# Shaping a helical minibinder against a DUF2999 protein

The target, a bacterial DUF2999 family protein: MQDVGQMLKDMNLDVTKIQEIAAAAQGNPFAALSKMQELGISMETLQKLMGAVMANPQAFLDMATQAGVPSETLDSVKDQLKRFT

The starting design, a 65-residue minibinder: SSIYERARRKIARTRERQIERVRRRGGSEEEIRRVIFLFSYLDREARRAAREGNEEALEEALRAL

The site combines a hydrophobic patch around target Pro29, Phe30 and Leu33, a more polar stretch containing target Glu44 and Gln47, and target Arg83 and Phe84 near the chain's end. All three binder helices reach it. Below, residues belong to the binder unless marked as the target's.

Every structure and every effect on binding here is computed, not measured.

## The Glu44 and Phe30 sides of the target

Trial 1 changes Arg25 to Lys and Glu45 to Lys, and the predicted interaction suffers. Lys25 keeps the salt bridge to target Glu44 but stops packing against it, while Lys45 still rests on target Pro29 and Phe30. A positive charge near target Arg83 may be unwelcome, though the two substitutions cannot be judged separately. Neither is kept.

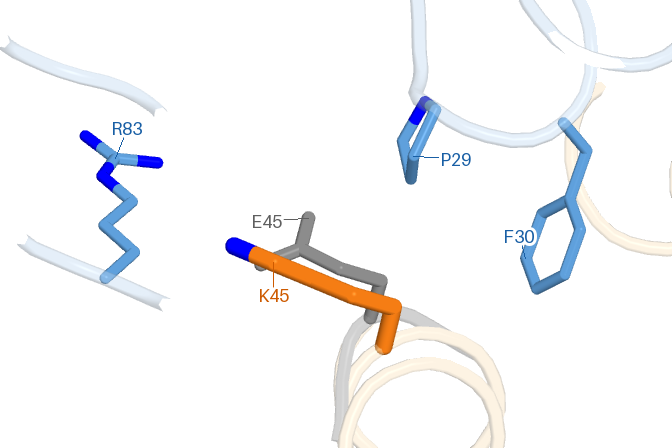
Glu45 to Lys, with the old side chain in gray, the new one in orange, and target Pro29, Phe30 and Arg83 in blue. The close-ups each come from a single predicted structure, whose polar contacts are dashed; the text follows the consensus of the predictions, so the two can differ.

Trial 2 turns Ala57 to Thr, and modelled engagement is essentially unchanged. Alanine only grazes target Asn28 and Phe30, whereas the larger threonine settles against both. Leu42 gains contact with target Pro29 as Glu45 loses target Phe30. The extra packing brings no evident benefit, so Ala57 stays.

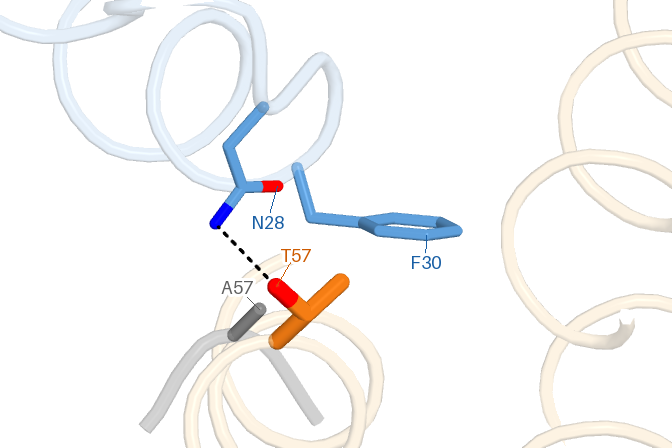
Ala57 to Thr, beside target Asn28 and Phe30.

With Arg25 to Tyr and Glu60 to Asp in trial 3, predicted binding is about the same as for the running best. Tyr25 lets go of target Glu44, but Arg21 forms a salt bridge in its place. The shorter Asp60 stays on target Phe30, leaves target Ala31, and moves its hydrogen bond from target Ser34 to target Asn28. These exchanges may balance out, and the pair is dropped.

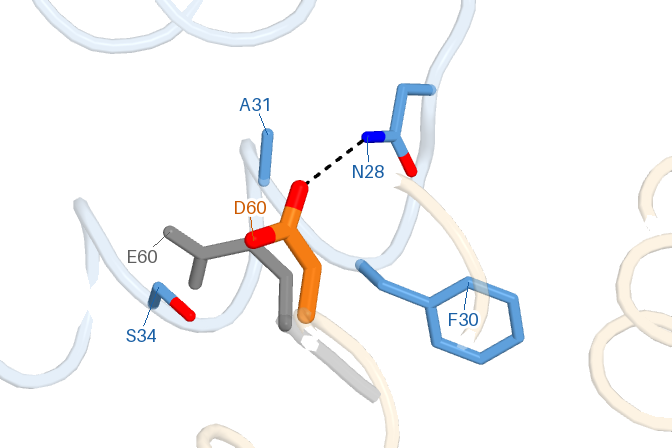
Glu60 to Asp, with target Asn28, Phe30, Ala31 and Ser34.

## The first helix and the salt bridges

Trial 4 changes Gln18 to Val, and the computed interaction benefits. Valine keeps the packing against target Met43 but gives up glutamine's hydrogen bond to target Gln47. That target residue finds partners on the second helix, with Glu31 bonding to it and Arg34 to its backbone. A compact hydrophobic group plausibly suits the methionine while making room for this arrangement. Val18 is carried forward.

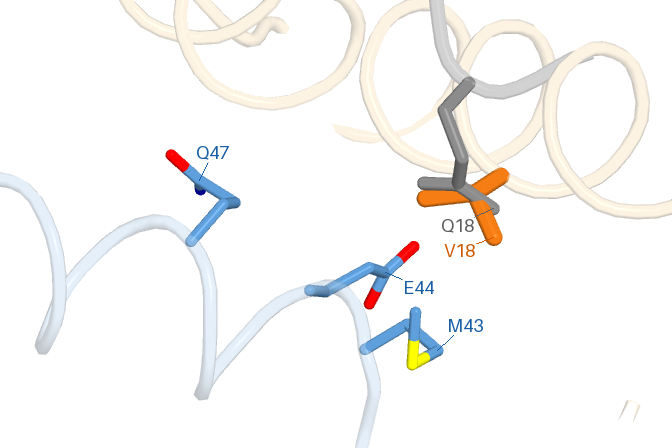
Gln18 to Val, near target Met43, Glu44 and Gln47.

Trial 5 takes Ile3 to Arg, and predicted engagement holds steady. Neither side chain makes a lasting contact with the target, which probably explains why such a different chemistry matters so little. Ile3 remains.

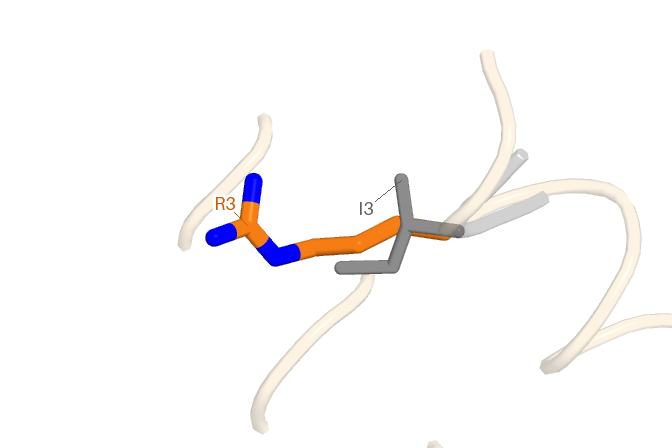
Ile3 to Arg, with no target residue close enough to draw.

With Glu45 to Ile in trial 6, modelled binding is weaker than for the running best, where Glu45 now forms a salt bridge with target Arg83. Isoleucine still covers target Pro29 and Phe30 but cannot pair with a charge. Leu38 also loses target Phe84, and Tyr41 loses target Pro29. Consistent with trial 1, this suggests that the acid matters here, and Glu45 is retained.

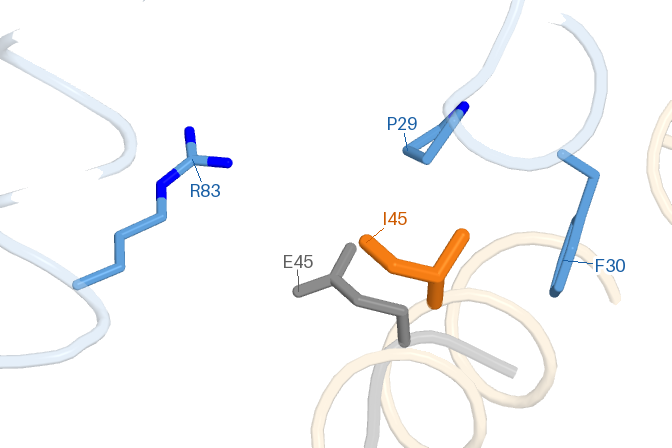
Glu45 to Ile, among target Pro29, Phe30 and Arg83.

Trial 7 changes Arg21 to Asn, leaving the predicted interaction unaffected. Arginine's packing and salt bridge with target Glu44 give way to a hydrogen bond. A neutral partner may be enough because Arg25 still offers that acid a positive charge. The substitution is not adopted.

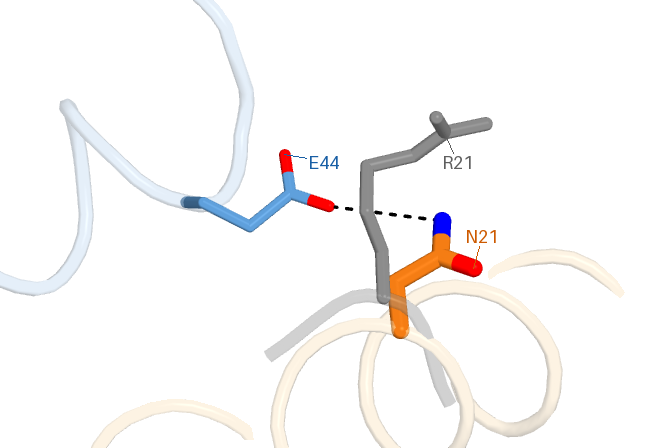
Arg21 to Asn, next to target Glu44.

## Around target Leu33 and Gln47

Trial 8 turns Leu65 to Tyr, and computed engagement wanes. At the tip of the binder, tyrosine still leans on target Leu33 and adds a backbone hydrogen bond to target Gln37, while Leu42 also reaches target Leu33. These contacts do not explain the decline. Leu65 stays.

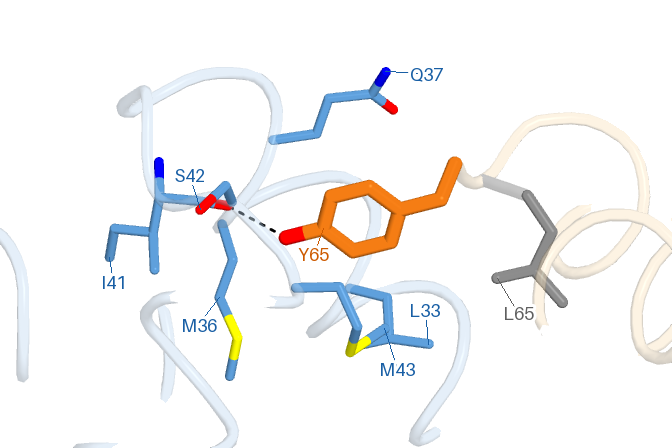
Leu65 to Tyr, with target residues including Leu33, Met36 and Gln37.

With Glu31 to Asp and Leu42 to Phe in trial 9, predicted binding is stronger than for the running best. Asp31 preserves the hydrogen bond to target Gln47 and adds a salt bridge to target Lys48. Phe42 spans target Phe30 and Leu33, where the running best's leucine reaches only the former. Ile11 slips off target Phe30, and Leu38 off target Phe84. The charge pair, the broad aromatic ring or both could account for the gain, and they go forward together.

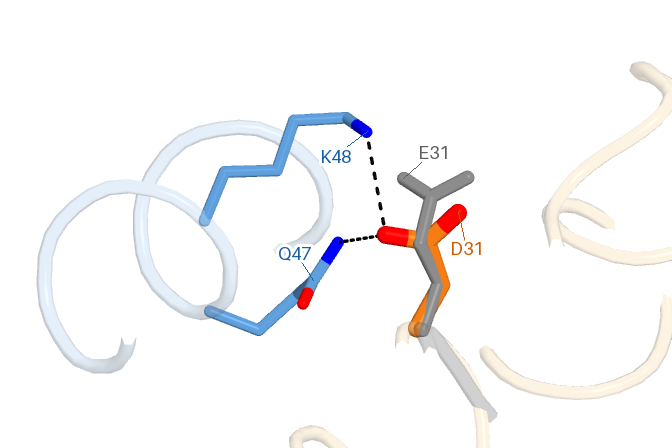
Glu31 to Asp, alongside target Gln47 and Lys48.

Trial 10 changes Arg34 to Leu, and the modelled interaction suffers badly. Despite lying near the like charge of target Lys48, arginine packs against target Gln47 and hydrogen-bonds to both its side chain and backbone. Leucine abandons that glutamine, touching only target Met50 and Gly51, and Leu38 loses target Met43. Arginine's reach and polarity seem to outweigh any repulsion, so Arg34 remains.

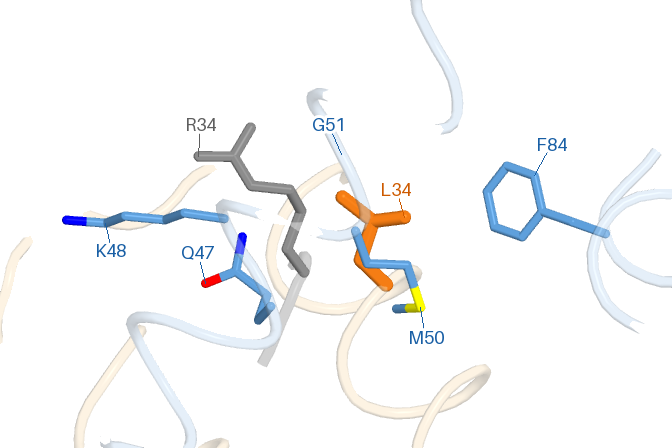
Arg34 to Leu, with target Gln47, Lys48, Met50 and Gly51.

## The target's Phe84 and Phe30 rings

Trial 11 takes Phe37 to Gln, and predicted engagement intensifies. Phenylalanine contacts target Met50 and Phe84, while glutamine keeps only the latter. Arg34 and Leu38 also leave target Met50, but new hydrogen bonds join Tyr41 to target Gln80 and Arg44 to the backbone of target Arg83. Removing the bulky ring may let the second helix sit more comfortably. Gln37 joins the running best.

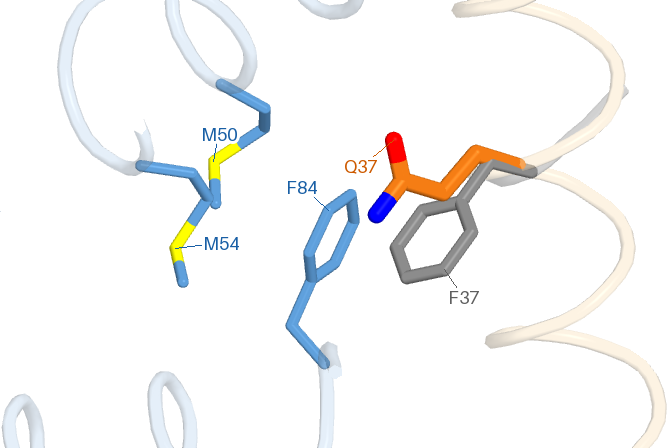
Phe37 to Gln, near target Met50, Met54 and Phe84.

With Glu60 to His in trial 12, computed binding roughly matches the running best. Histidine lies against target Phe30 and Ala31 as glutamate does, but lacks the hydrogen bond to target Ser34. As trial 3 also suggests, that bond appears dispensable. Glu60 is kept.

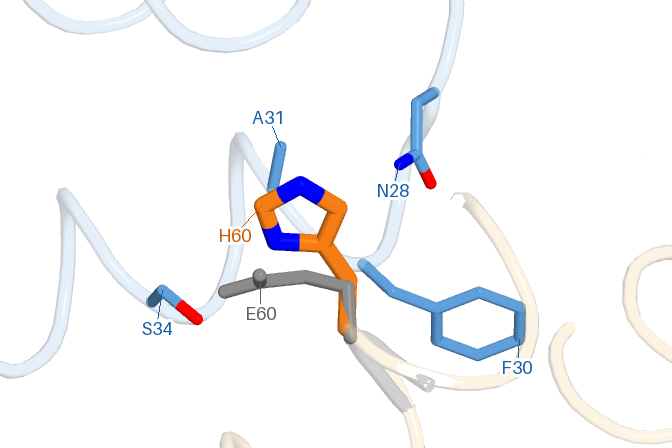
Glu60 to His, beside target Asn28, Phe30, Ala31 and Ser34.

Trial 13 changes Ala61 to Met, and the predicted interaction suffers. Both residues touch target Phe30, but with methionine present, Ala46 loses its contact with that ring. Val22 meanwhile gains one with target Glu44. The longer side chain may crowd a spot that suits a methyl group, and Ala61 stays.

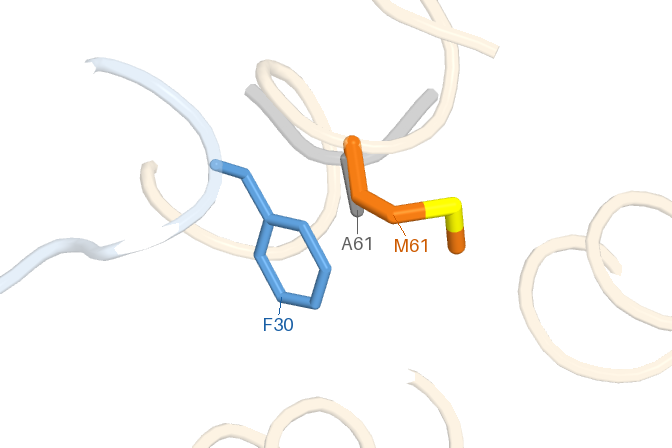
Ala61 to Met, against target Phe30.

## Along the second helix

Trial 14 shortens binder Gln37 to Asn, and modelled engagement persists much as before. Asparagine has no consistent target contact, and Leu38 takes up the packing against target Phe84. Direct contact from position 37 therefore looks optional. The running best keeps glutamine.

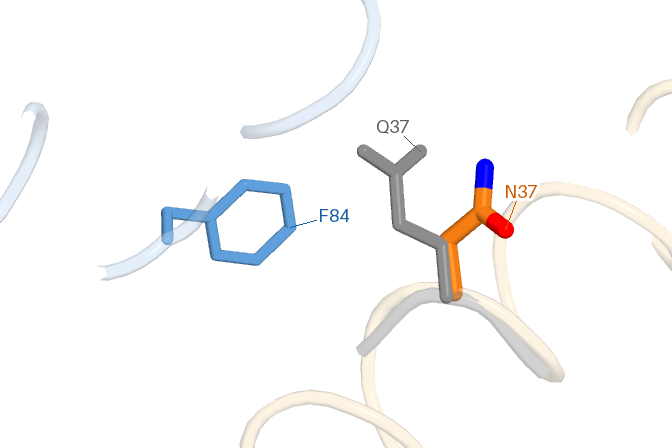
Binder Gln37 to Asn, near target Phe84.

With Arg34 to Tyr in trial 15, predicted binding is far weaker than for the running best. Tyrosine contacts target Gly51 instead of target Gln47, and Asp31 loses its hydrogen bond to that glutamine. By now Arg34 only packs against target Gln47, so its earlier hydrogen bonds are unlikely to be its whole value. Leucine and tyrosine both trade the glutamine for the glycine, a plausible shared cause of their large losses. Arg34 is retained.

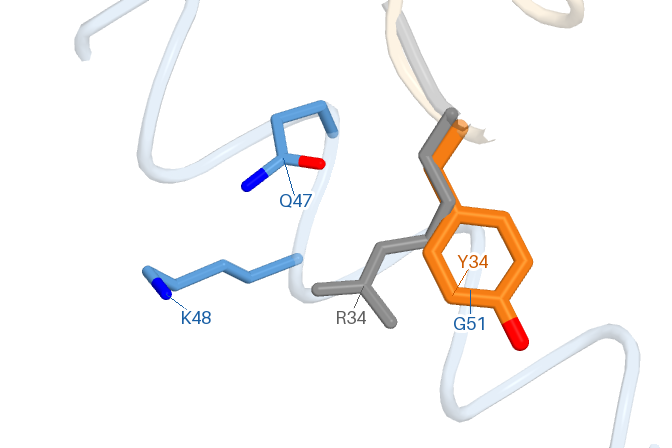
Arg34 to Tyr, with target Gln47, Lys48 and Gly51.

Trial 16 changes binder Gln37 to Val, and the computed interaction is essentially unaffected. Valine still touches target Phe84, joined by Leu38, while Tyr41 loses its hydrogen bond to target Gln80. Since glutamine, asparagine and valine fare alike, the gain in trial 11 probably owes more to shedding phenylalanine than to polarity or that bond. Gln37 stays.

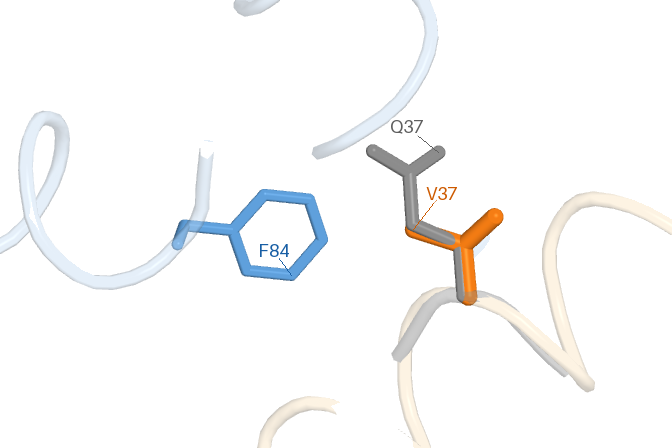
Binder Gln37 to Val, beside target Phe84.

## The whole interface

The overall best design carries Gln18 to Val, Glu31 to Asp, Phe37 to Gln and Leu42 to Phe. It is predicted to bind far better than the starting design, and its interface is modelled with confidence.

Its sequence: SSIYERARRKIARTRERVIERVRRRGGSEEDIRRVIQLFSYFDREARRAAREGNEEALEEALRAL

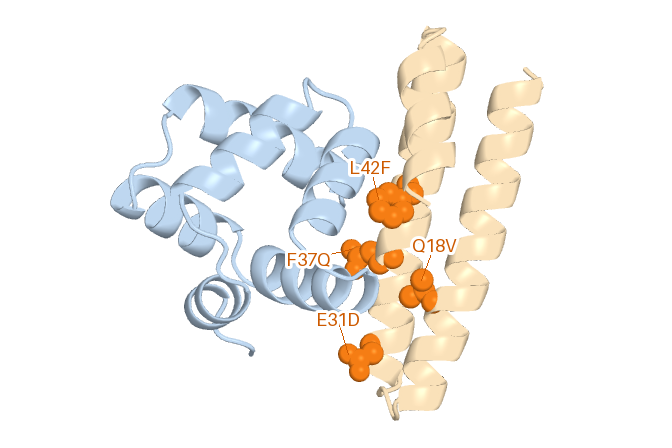
The final complex, with the target in pale blue, the binder in pale orange and the side chains that differ from the start as orange spheres.

The predictions favor a binder whose second helix carries most of the interface. Leu38 lies against target Met43, Leu46 and Gln47, Tyr41 bridges target Pro29 and Phe84, and Phe42 covers target Phe30 and Leu33. Around this core they favor modest side chains: valine at 18, alanine at 61, and something smaller than phenylalanine at 37.

Among the polar positions, they most clearly favor a long arginine at 34 against target Gln47, along with an acid at 45 near target Arg83. Asp31 pairs with target Lys48, though its benefit is seen only together with Phe42. Positions 3, 21, 57 and 60 tolerate the alternatives tried. The choices to avoid are leucine or tyrosine at 34, loss of the acid at 45, methionine at 61 and tyrosine at 65.